# Tuning a nanobody against a cyanobacterial signal peptidase

The target is signal peptidase from Cyanophyceae, possibly a single domain of it: MVVPFDTRLLDEVLVEQQENREQERQQVLQQVLAWLEQSGSHYGIDSAYIFGSVLRPGRFHDGSDVDLGVETMHSVKQIEAIAALSMALLREVDIVDLRYCHFAHRVREAGLLWMRDS

The starting nanobody, numbered sequentially rather than by an antibody scheme, is: EVQLLESGGGLVQPGGSLRLSCAASGRTSGLYALGWFRQAPGKGREFVATIDWYLGNTYYGDSVKGRFTISRDNSKNTAYLQMNSLRAEDTAVYYCAALASYTRRVADESKYAYWGQGTQVTVSS

Here is the predicted structure of the unmutated complex.
């Protein structure tokens, strides 16, 4: 005799996990935008693209990095900026200078542009 | 480039409802938000509503709060404006507009890079 397995509870857990990851994705994206606004000028960042899985519902998880491509920055402060944002997000962060990036075209096509208000 | 196509305008009686749609096509992957402005005869453009594409935040002009609801379907690159409890003063051409970059100043029409052709909404007996 086999009692039918009720998948409703498992389905509810899986939906909740997906919703939690989506909430985290949005929170991390908000934190990056806030960091650019509040701290970006210290590093010479006047415009940047956020790209990668943080922009994509369903693609962002606990181990996902945050990717930032900058049009400008103080090159000598790049490592400090990576460390500061990584600490703020509790995540691995990559900041690439788009002036020297061989895939900059793809970043500019698919990324979310942030620019400092003039 | 991005093209915006509005639909859903028309004639409706006071108290009635309409739903506007704005479908975005072309190079849409970098768009931050879609929204609506409206222009009544002899008036300047007025901010109506905007929804951002990444965070789902919604923004409304004071004259439409509580009556209009903006929503989105990202799989169709489409934003919707549900307009309820329509009044004569809502009569205007409604323009879809798109933000190509992040801004907190979503009511500032100068921030919108792309504009649709407009759809007429007329509220009259």
């Amino acid at each position: 005799m086999v009692v039918p397995f009720d998948t409703r509870l498992l389905d509810e857990v899986l939906v909740e996990q997906q919703e939690n990851r989506e909430q985290e994705r949005q929170q991390v994206l908000q934190q990056v935008l806030a960091w650019l606004e509040q701290s970006g000028s210290h590093y010479g960042i006047d415009s940047a693209y956020i790209f990668g899985s943080v922009l994509r519902p369903g693609r962002f998880h606990d181990g996902s990095d945050v990717d930032l491509g900058v049009e400008t920055m103080h090159s000598v402060k790049q490592i400090e900026a990576i460390a500061a944002l990584s600490m703020a997000l509790l995540r691995e962060v990559d900041i690439v200078d788009l002036r020297y990036c061989h895939f900059a075209h793809r970043v500019r096509e698919a990324g979310l542009l942030w620019m400092r208000d003039s | 480039e991005v093209q915006l196509l509005e639909s859903g305008g028309g004639l409706v009686q006071p108290g009635g409802s309409l739903r506007l749609s704005c479908a975005a096509s072309g190079r849409t992957s970098g768009l931050y938000a879609l929204g609506w402005f409206r222009q009544a005869p002899g008036k300047g453009r007025e901010f109506v509503a905007t929804i951002d594409w990444y965070l789902g935040n919604t923004y409304y002009g004071d004259s439409v709060k509580g009556r209009f609801t903006i929503s989105r379907d990202n799989s169709k690159n489409t934003a919707y404006l549900q307009m309820n409890s329509l009044r004569a003063e809502d009569t205007a051409v409604y323009y879809c507009a798109a933000l190509a970059s992040y801004t907190r100043r979503v009511a500032d029409e100068s921030k919108y890079a792309y504009w649709g052709q407009g759809t007429q909404v007329t509220v009259s007996s």

Every structure and binding outcome here is a computed prediction, and nothing has been measured.

## The three CDR loops

What does Gly30Ser + Tyr54Ile + Tyr102Asn do to the starting nanobody? Predicted binding is far weaker. In the original, Tyr54 in CDR2 lies against target Leu29, Leu55 and Leu112, while Tyr102 in CDR3 rests on target Leu33 and Trp114. The mutant cannot be placed reliably on the target. Removing both rings from these hydrophobic surfaces is a plausible cause, though the CDR1 mutation may contribute too.

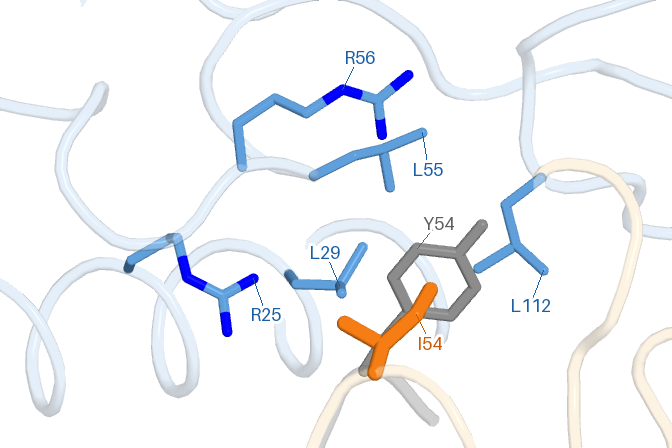
Tyr54Ile overlaid on the starting pose near target Arg25, Leu29, Leu55 and Leu112, with the old side chain gray, the new one orange and target residues blue. Each close-up shows one of several predicted models, with close polar atoms joined by dashes; only those that persist from model to model count as bonds in the text.

How does Ser29Ala + Tyr32Trp fare in CDR1? It ranks higher and becomes the best design so far. Ala29 gives up the serine's hydrogen bond to the backbone of target Glu109, but binder Arg27 now settles against that glutamate. Trp32 covers target Leu112, as the tyrosine did. Its larger ring may bury the leucine more fully, although neither mutation can be credited alone.

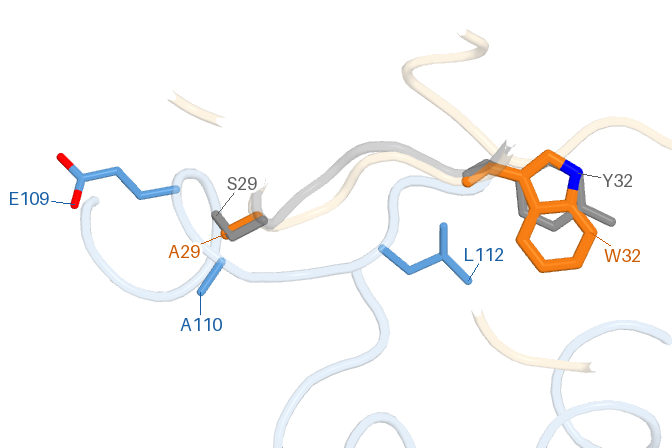
Ser29Ala + Tyr32Trp beside target Glu109, Ala110 and Leu112.

What happens with Ser101Arg in CDR3? Predicted binding is essentially unchanged, so serine stays. The arginine keeps the contact with target Leu113, reaches Met115 and forms a salt bridge with Asp117. These additions bring no clear gain, perhaps because pinning down a flexible, well-hydrated side chain has its own cost.

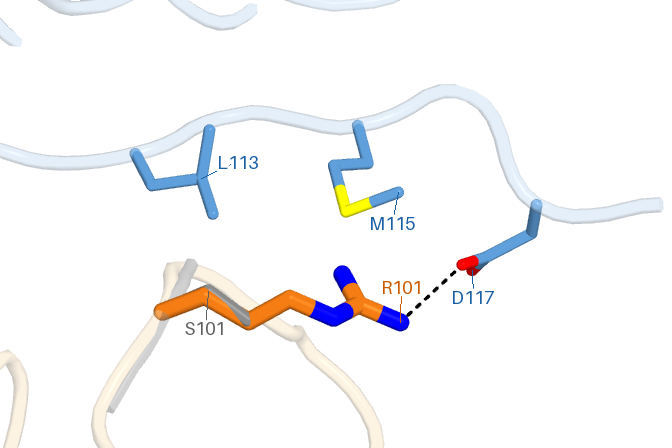
Ser101Arg with target Leu113, Met115 and Asp117.

Where does Tyr54Met + Leu55Ile + Tyr102Arg land? It ranks far below the best design so far. Binder Leu55 normally leans on a target helix at Gln26, Leu29 and Gln30, but this mutant has no dependable binding pose. Methionine and isoleucine remain hydrophobic while changing shape, and arginine brings charge to a nonpolar site. Any of these could spoil the fit.

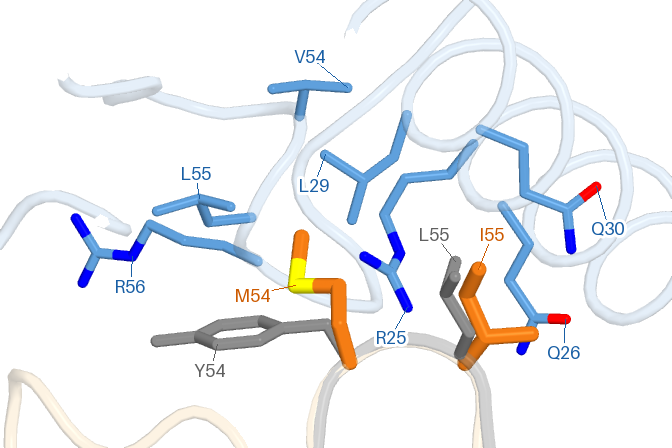
Tyr54Met + Leu55Ile overlaid on the earlier pose, near target Arg25, Gln26, Leu29, Gln30 and Leu55.

What about Tyr54Asn + Ser101Met? The modelled interface deteriorates. Asn54 preserves the backbone hydrogen bond to target Arg25 and still meets Leu29, but it loses target Leu55 and Leu112. Met101 adds contact with target Met115, and binder Trp32 picks up target Leu33. Those gains apparently cannot make up for putting a small polar group where a ring spanned the leucines.

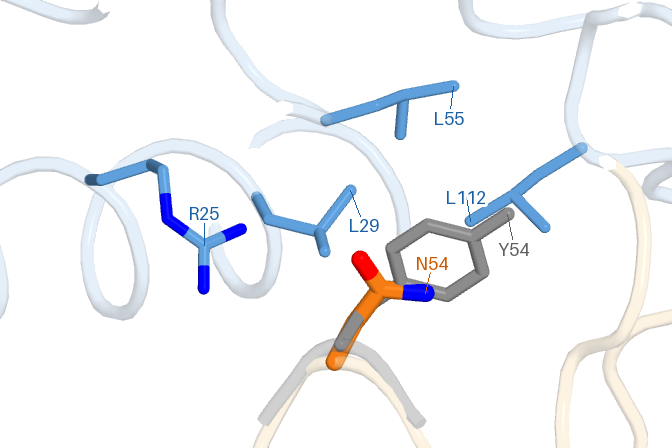
Tyr54Asn among target Arg25, Leu29, Leu55 and Leu112.

## Around target Glu109 and Asp117

Does Ala29Gly + Asn57Ser + Ser101Arg shift the ranking? Hardly at all, and the mutant is set aside. Arg101 again reaches target Met115 and pairs with Asp117. Meanwhile, Ser57 loses the asparagine's faint contact with target Gln30, and binder Arg27 no longer rests on target Glu109. The gains and losses may cancel, or each may simply matter little.

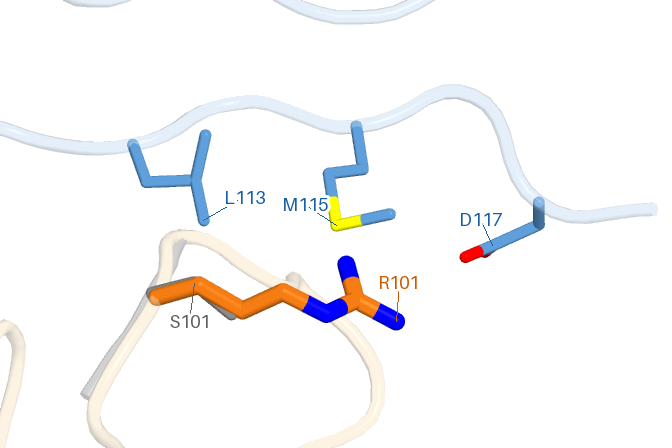
Ser101Arg alongside target Leu113, Met115 and Asp117.

What comes of Ala29Leu + Arg105Asn? Predicted binding stays about level, and neither mutation is kept. Leu29 sits against target Ala110, which alanine only grazed, while Asn105 gives up the arginine's salt bridge to target Asp117. Either that bridge is worth little or the added nonpolar contact offsets its loss.

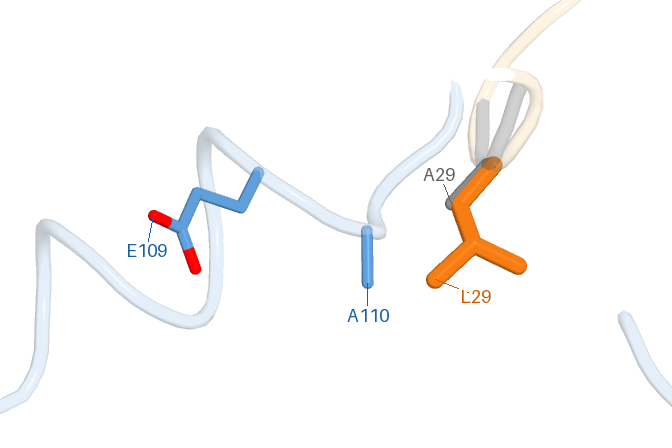
Ala29Leu next to target Glu109 and Ala110.

How does Ala29Gly + Ser101Arg + Arg104Thr compare? It outperforms the best design so far in silico, and all three mutations carry forward. Arg101 lies along target Leu113 and Met115, bridges to Asp117 and now also hydrogen bonds to the Met115 backbone. Thr104 loses the old salt bridge to target Glu37, and Gly29 makes only light contact.

Ser101Arg is neutral in both earlier mutants, so the benefit seems to depend on its company. Removing Arg104 might help CDR3 settle, but no mutant tests that alone.

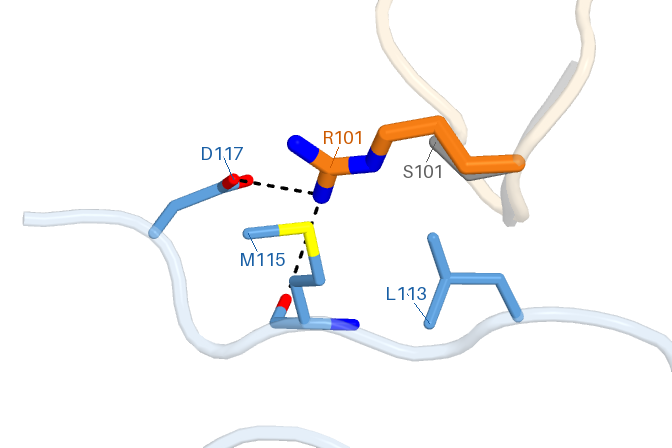
Ser101Arg and the target residues Leu113, Met115 and Asp117.

## Along the target strand and its flanks

What follows from Arg101Leu + Tyr102Val? Predicted binding is sharply reduced. Leu101 holds on to target Leu113 but loses Met115 and the Asp117 salt bridge. Val102 keeps the main-chain hydrogen bond with target Leu113, still meets Leu33 and Trp114, and even adds Leu112. A small branched side chain can touch the same residues as a ring while covering less of them, so both mutations may share in the loss.

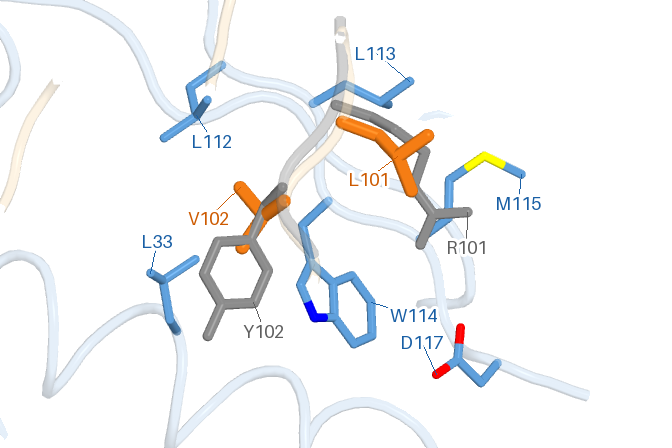
Arg101Leu + Tyr102Val with target Leu33, Leu112 through Met115, and Asp117.

How does the design respond to Trp32Tyr + Ala100Glu? The mutant ranks lower. Tyr32 still lies on target Leu112, Glu100 only brushes Leu113 as alanine did, and binder Lys111 gains a salt bridge to target Asp117. The contacts do not explain the drop, though a larger, charged residue at position 100 might disturb CDR3.

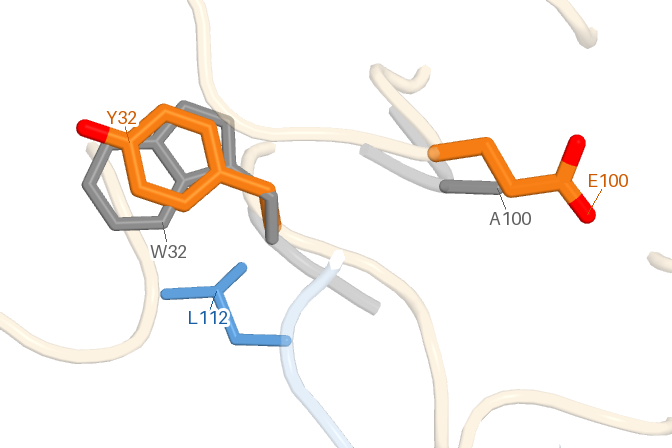
Trp32Tyr + Ala100Glu shown with target Leu112.

Does Arg105Lys make a difference? The ranking scarcely moves, so arginine remains. Lys105 forms a salt bridge with target Asp117, which Arg105 only skims in the best design so far. Binder Arg101 already pairs with that aspartate, and another positive partner may have little to add.

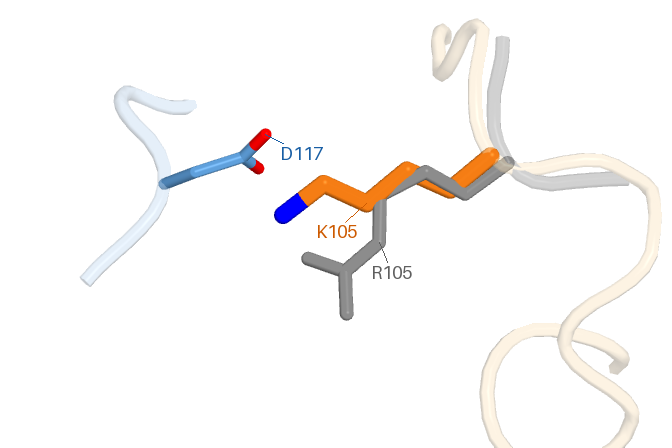
Arg105Lys near target Asp117.

What is the effect of Gly30Tyr + Tyr54Phe + Tyr102Phe? This mutant underperforms badly in silico. Both phenylalanines reproduce the tyrosines' contacts, including the backbone hydrogen bonds. Tyr30 presses against target Ala110, where glycine only grazed the stretch from Glu109 to Leu112, and binder Trp32 gains target Leu33.

No lost packing or hydrogen bond accounts for so large a fall. Position 30 may need glycine's small size or backbone freedom, or the tyrosine hydroxyls may matter in ways the contacts do not reveal.

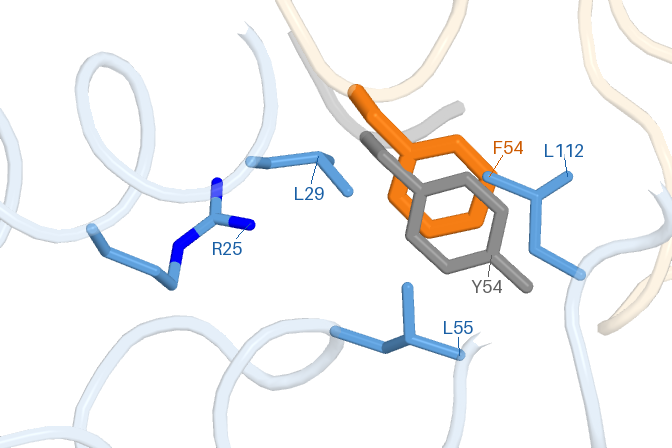
Tyr54Phe beside target Arg25, Leu29, Leu55 and Leu112.

And Gly29Pro + Gly30Met + Ala100Pro? Predicted binding is weaker. Met30 gains contact with target Ala110 and Gly111, but neither proline touches the target consistently, and binder Arg27 loses its salt bridge to target Glu109. Replacing glycines and adding prolines restricts the backbone, which could hold the loops in less suitable shapes.

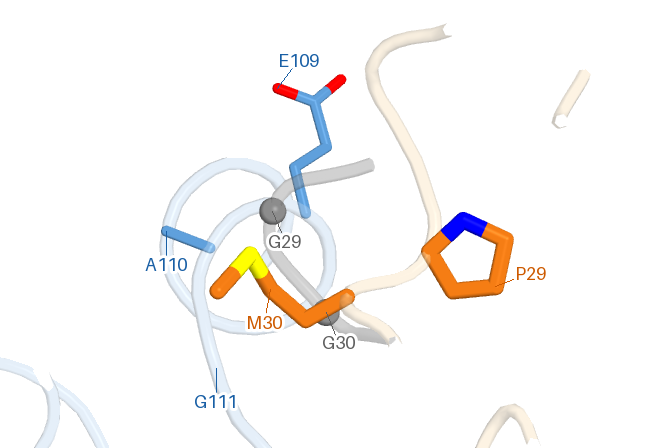
Gly29Pro + Gly30Met with target Glu109, Ala110 and Gly111.

## CDR2 and the neighbouring hydrophobic surface

What does Trp53Gly do on its own? Predicted binding improves, making this the best design so far. Neither tryptophan nor glycine makes a lasting target contact here, so the effect appears indirect. Removing the bulky ring may let the adjacent binder residues Tyr54 and Leu55 sit more comfortably.

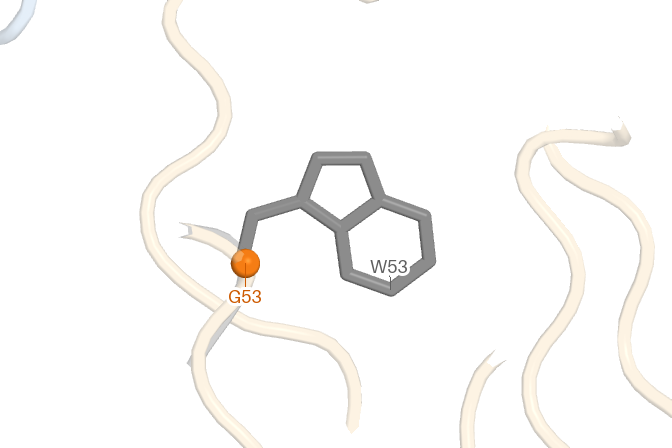
Trp53Gly, with no target residue close enough to be drawn.

How does Gly29Ser + Gly30Pro + Tyr54Asp turn out? The modelled interface deteriorates severely. Asp54 gains a salt bridge to target Arg25 but loses target Leu55 and Leu112, the same leucines that asparagine gave up. Ser29 hydrogen bonds to the backbone of target Arg108, and Pro30 meets target Ala110 and Gly111.

Elsewhere, binder Arg27 lets go of target Glu109, and binder Lys76 comes close to the similarly charged target Arg25. The causes are tangled, but new polar bonds seem a poor exchange for covering the leucines.

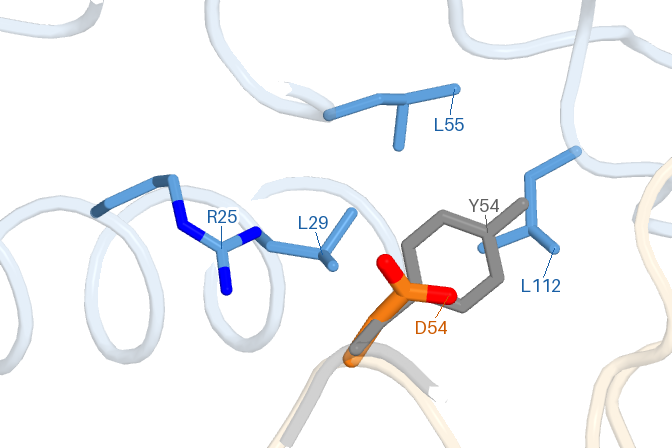
Tyr54Asp among target Arg25, Leu29, Leu55 and Leu112.

Where does Leu31Ile + Trp32Tyr rank? It comes out about even with the best design so far and is not adopted. Position 31 stays off the target, and either ring at 32 covers target Leu112. Small shifts occur elsewhere, including a new salt bridge from binder Lys111 to target Asp117. Since tyrosine is tolerated here, Ala100Glu looks the likelier cause of the earlier drop with Trp32Tyr, although the backgrounds differ.

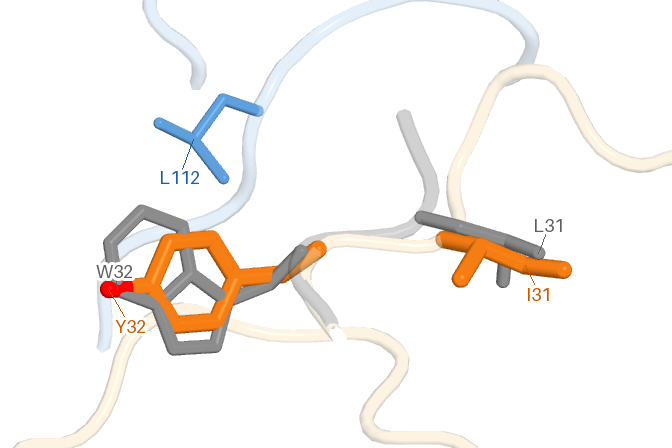
Leu31Ile + Trp32Tyr shown with target Leu112.

What happens with Arg101Asp + Tyr102Asp? Predicted binding is greatly reduced, and no trustworthy pose emerges. In the previous arrangement, Asp101 would replace the positive partner of target Asp117 with a like charge. Asp102 would put a carboxylate against target Leu33 and Trp114. Repulsion and the cost of burying charge are both reasonable suspects.

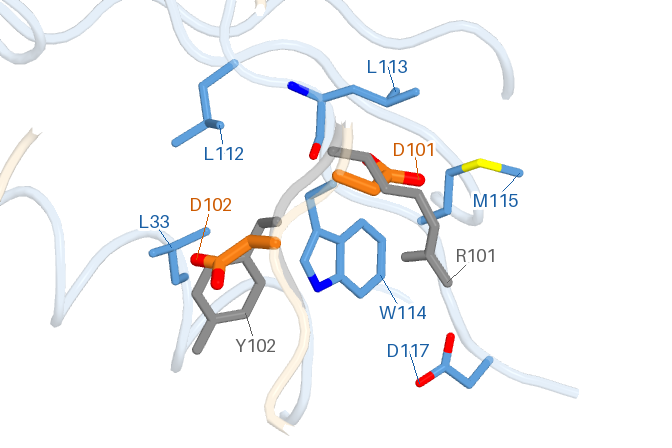
Arg101Asp + Tyr102Asp overlaid on the earlier pose, near target Leu33, Leu112 through Met115, and Asp117.

How does Gly30Ala + Leu55Phe + Tyr102Arg fare? It ranks far lower, with its position on the target left uncertain. Arginine again replaces the ring that lay on target Leu33 and Trp114, and Phe55 may be too bulky for the leucine's place beside target Gln26, Leu29 and Gln30. Neither effect can be separated from the loss of binder Gly30.

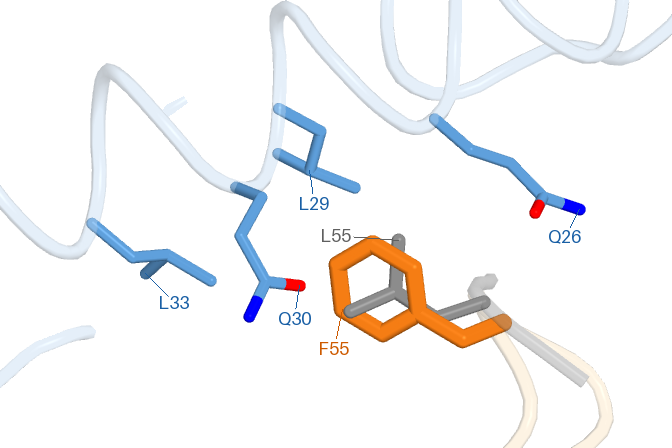
Leu55Phe overlaid on the earlier pose, near target Gln26, Leu29, Gln30 and Leu33.

## The interface as a whole

The best design overall carries Ser29Gly + Tyr32Trp + Trp53Gly + Ser101Arg + Arg104Thr. It ranks far above the starting nanobody, and its interface is predicted with confidence.

Its sequence is: EVQLLESGGGLVQPGGSLRLSCAASGRTGGLWALGWFRQAPGKGREFVATIDGYLGNTYYGDSVKGRFTISRDNSKNTAYLQMNSLRAEDTAVYYCAALARYTTRVADESKYAYWGQGTQVTVSS

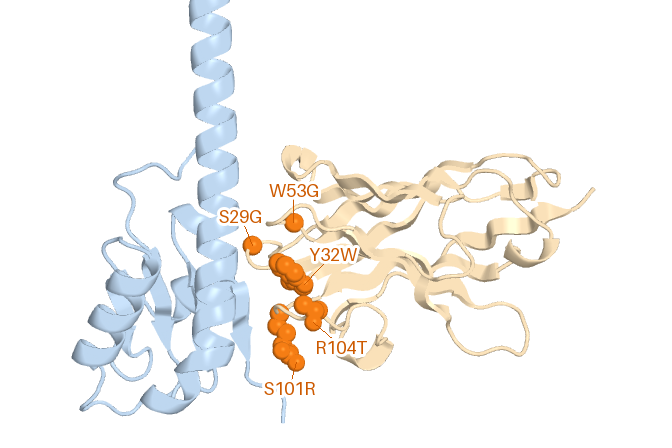
The final complex, with the target pale blue, the binder pale orange and side chains that differ from the start as orange spheres.

The predictions favor a binder that covers this target's hydrophobic surface with rings. Tyr54 spans target Leu29, Leu55 and Leu112, while Tyr102 covers target Leu33 and Trp114 and pairs its backbone with Leu113. Every mutant that replaces either tyrosine ranks lower, though each also carries other mutations. An aromatic residue at binder position 32 and a leucine at 55 extend the nonpolar contact.

Around that core, the favored design meets acidic residues with arginines: Arg27 for target Glu109, and Arg101 for target Asp117. The gain with Arg101 appears only alongside Gly29 and Thr104. Small residues are also preferred nearby, most clearly glycine at 53 and more tentatively Gly30 and Ala100.

The predictions argue against small or charged replacements at binder positions 54 and 102, and probably against an acid facing target Asp117. They also give little reason to chase extra salt bridges, which repeatedly appear without any gain in predicted binding.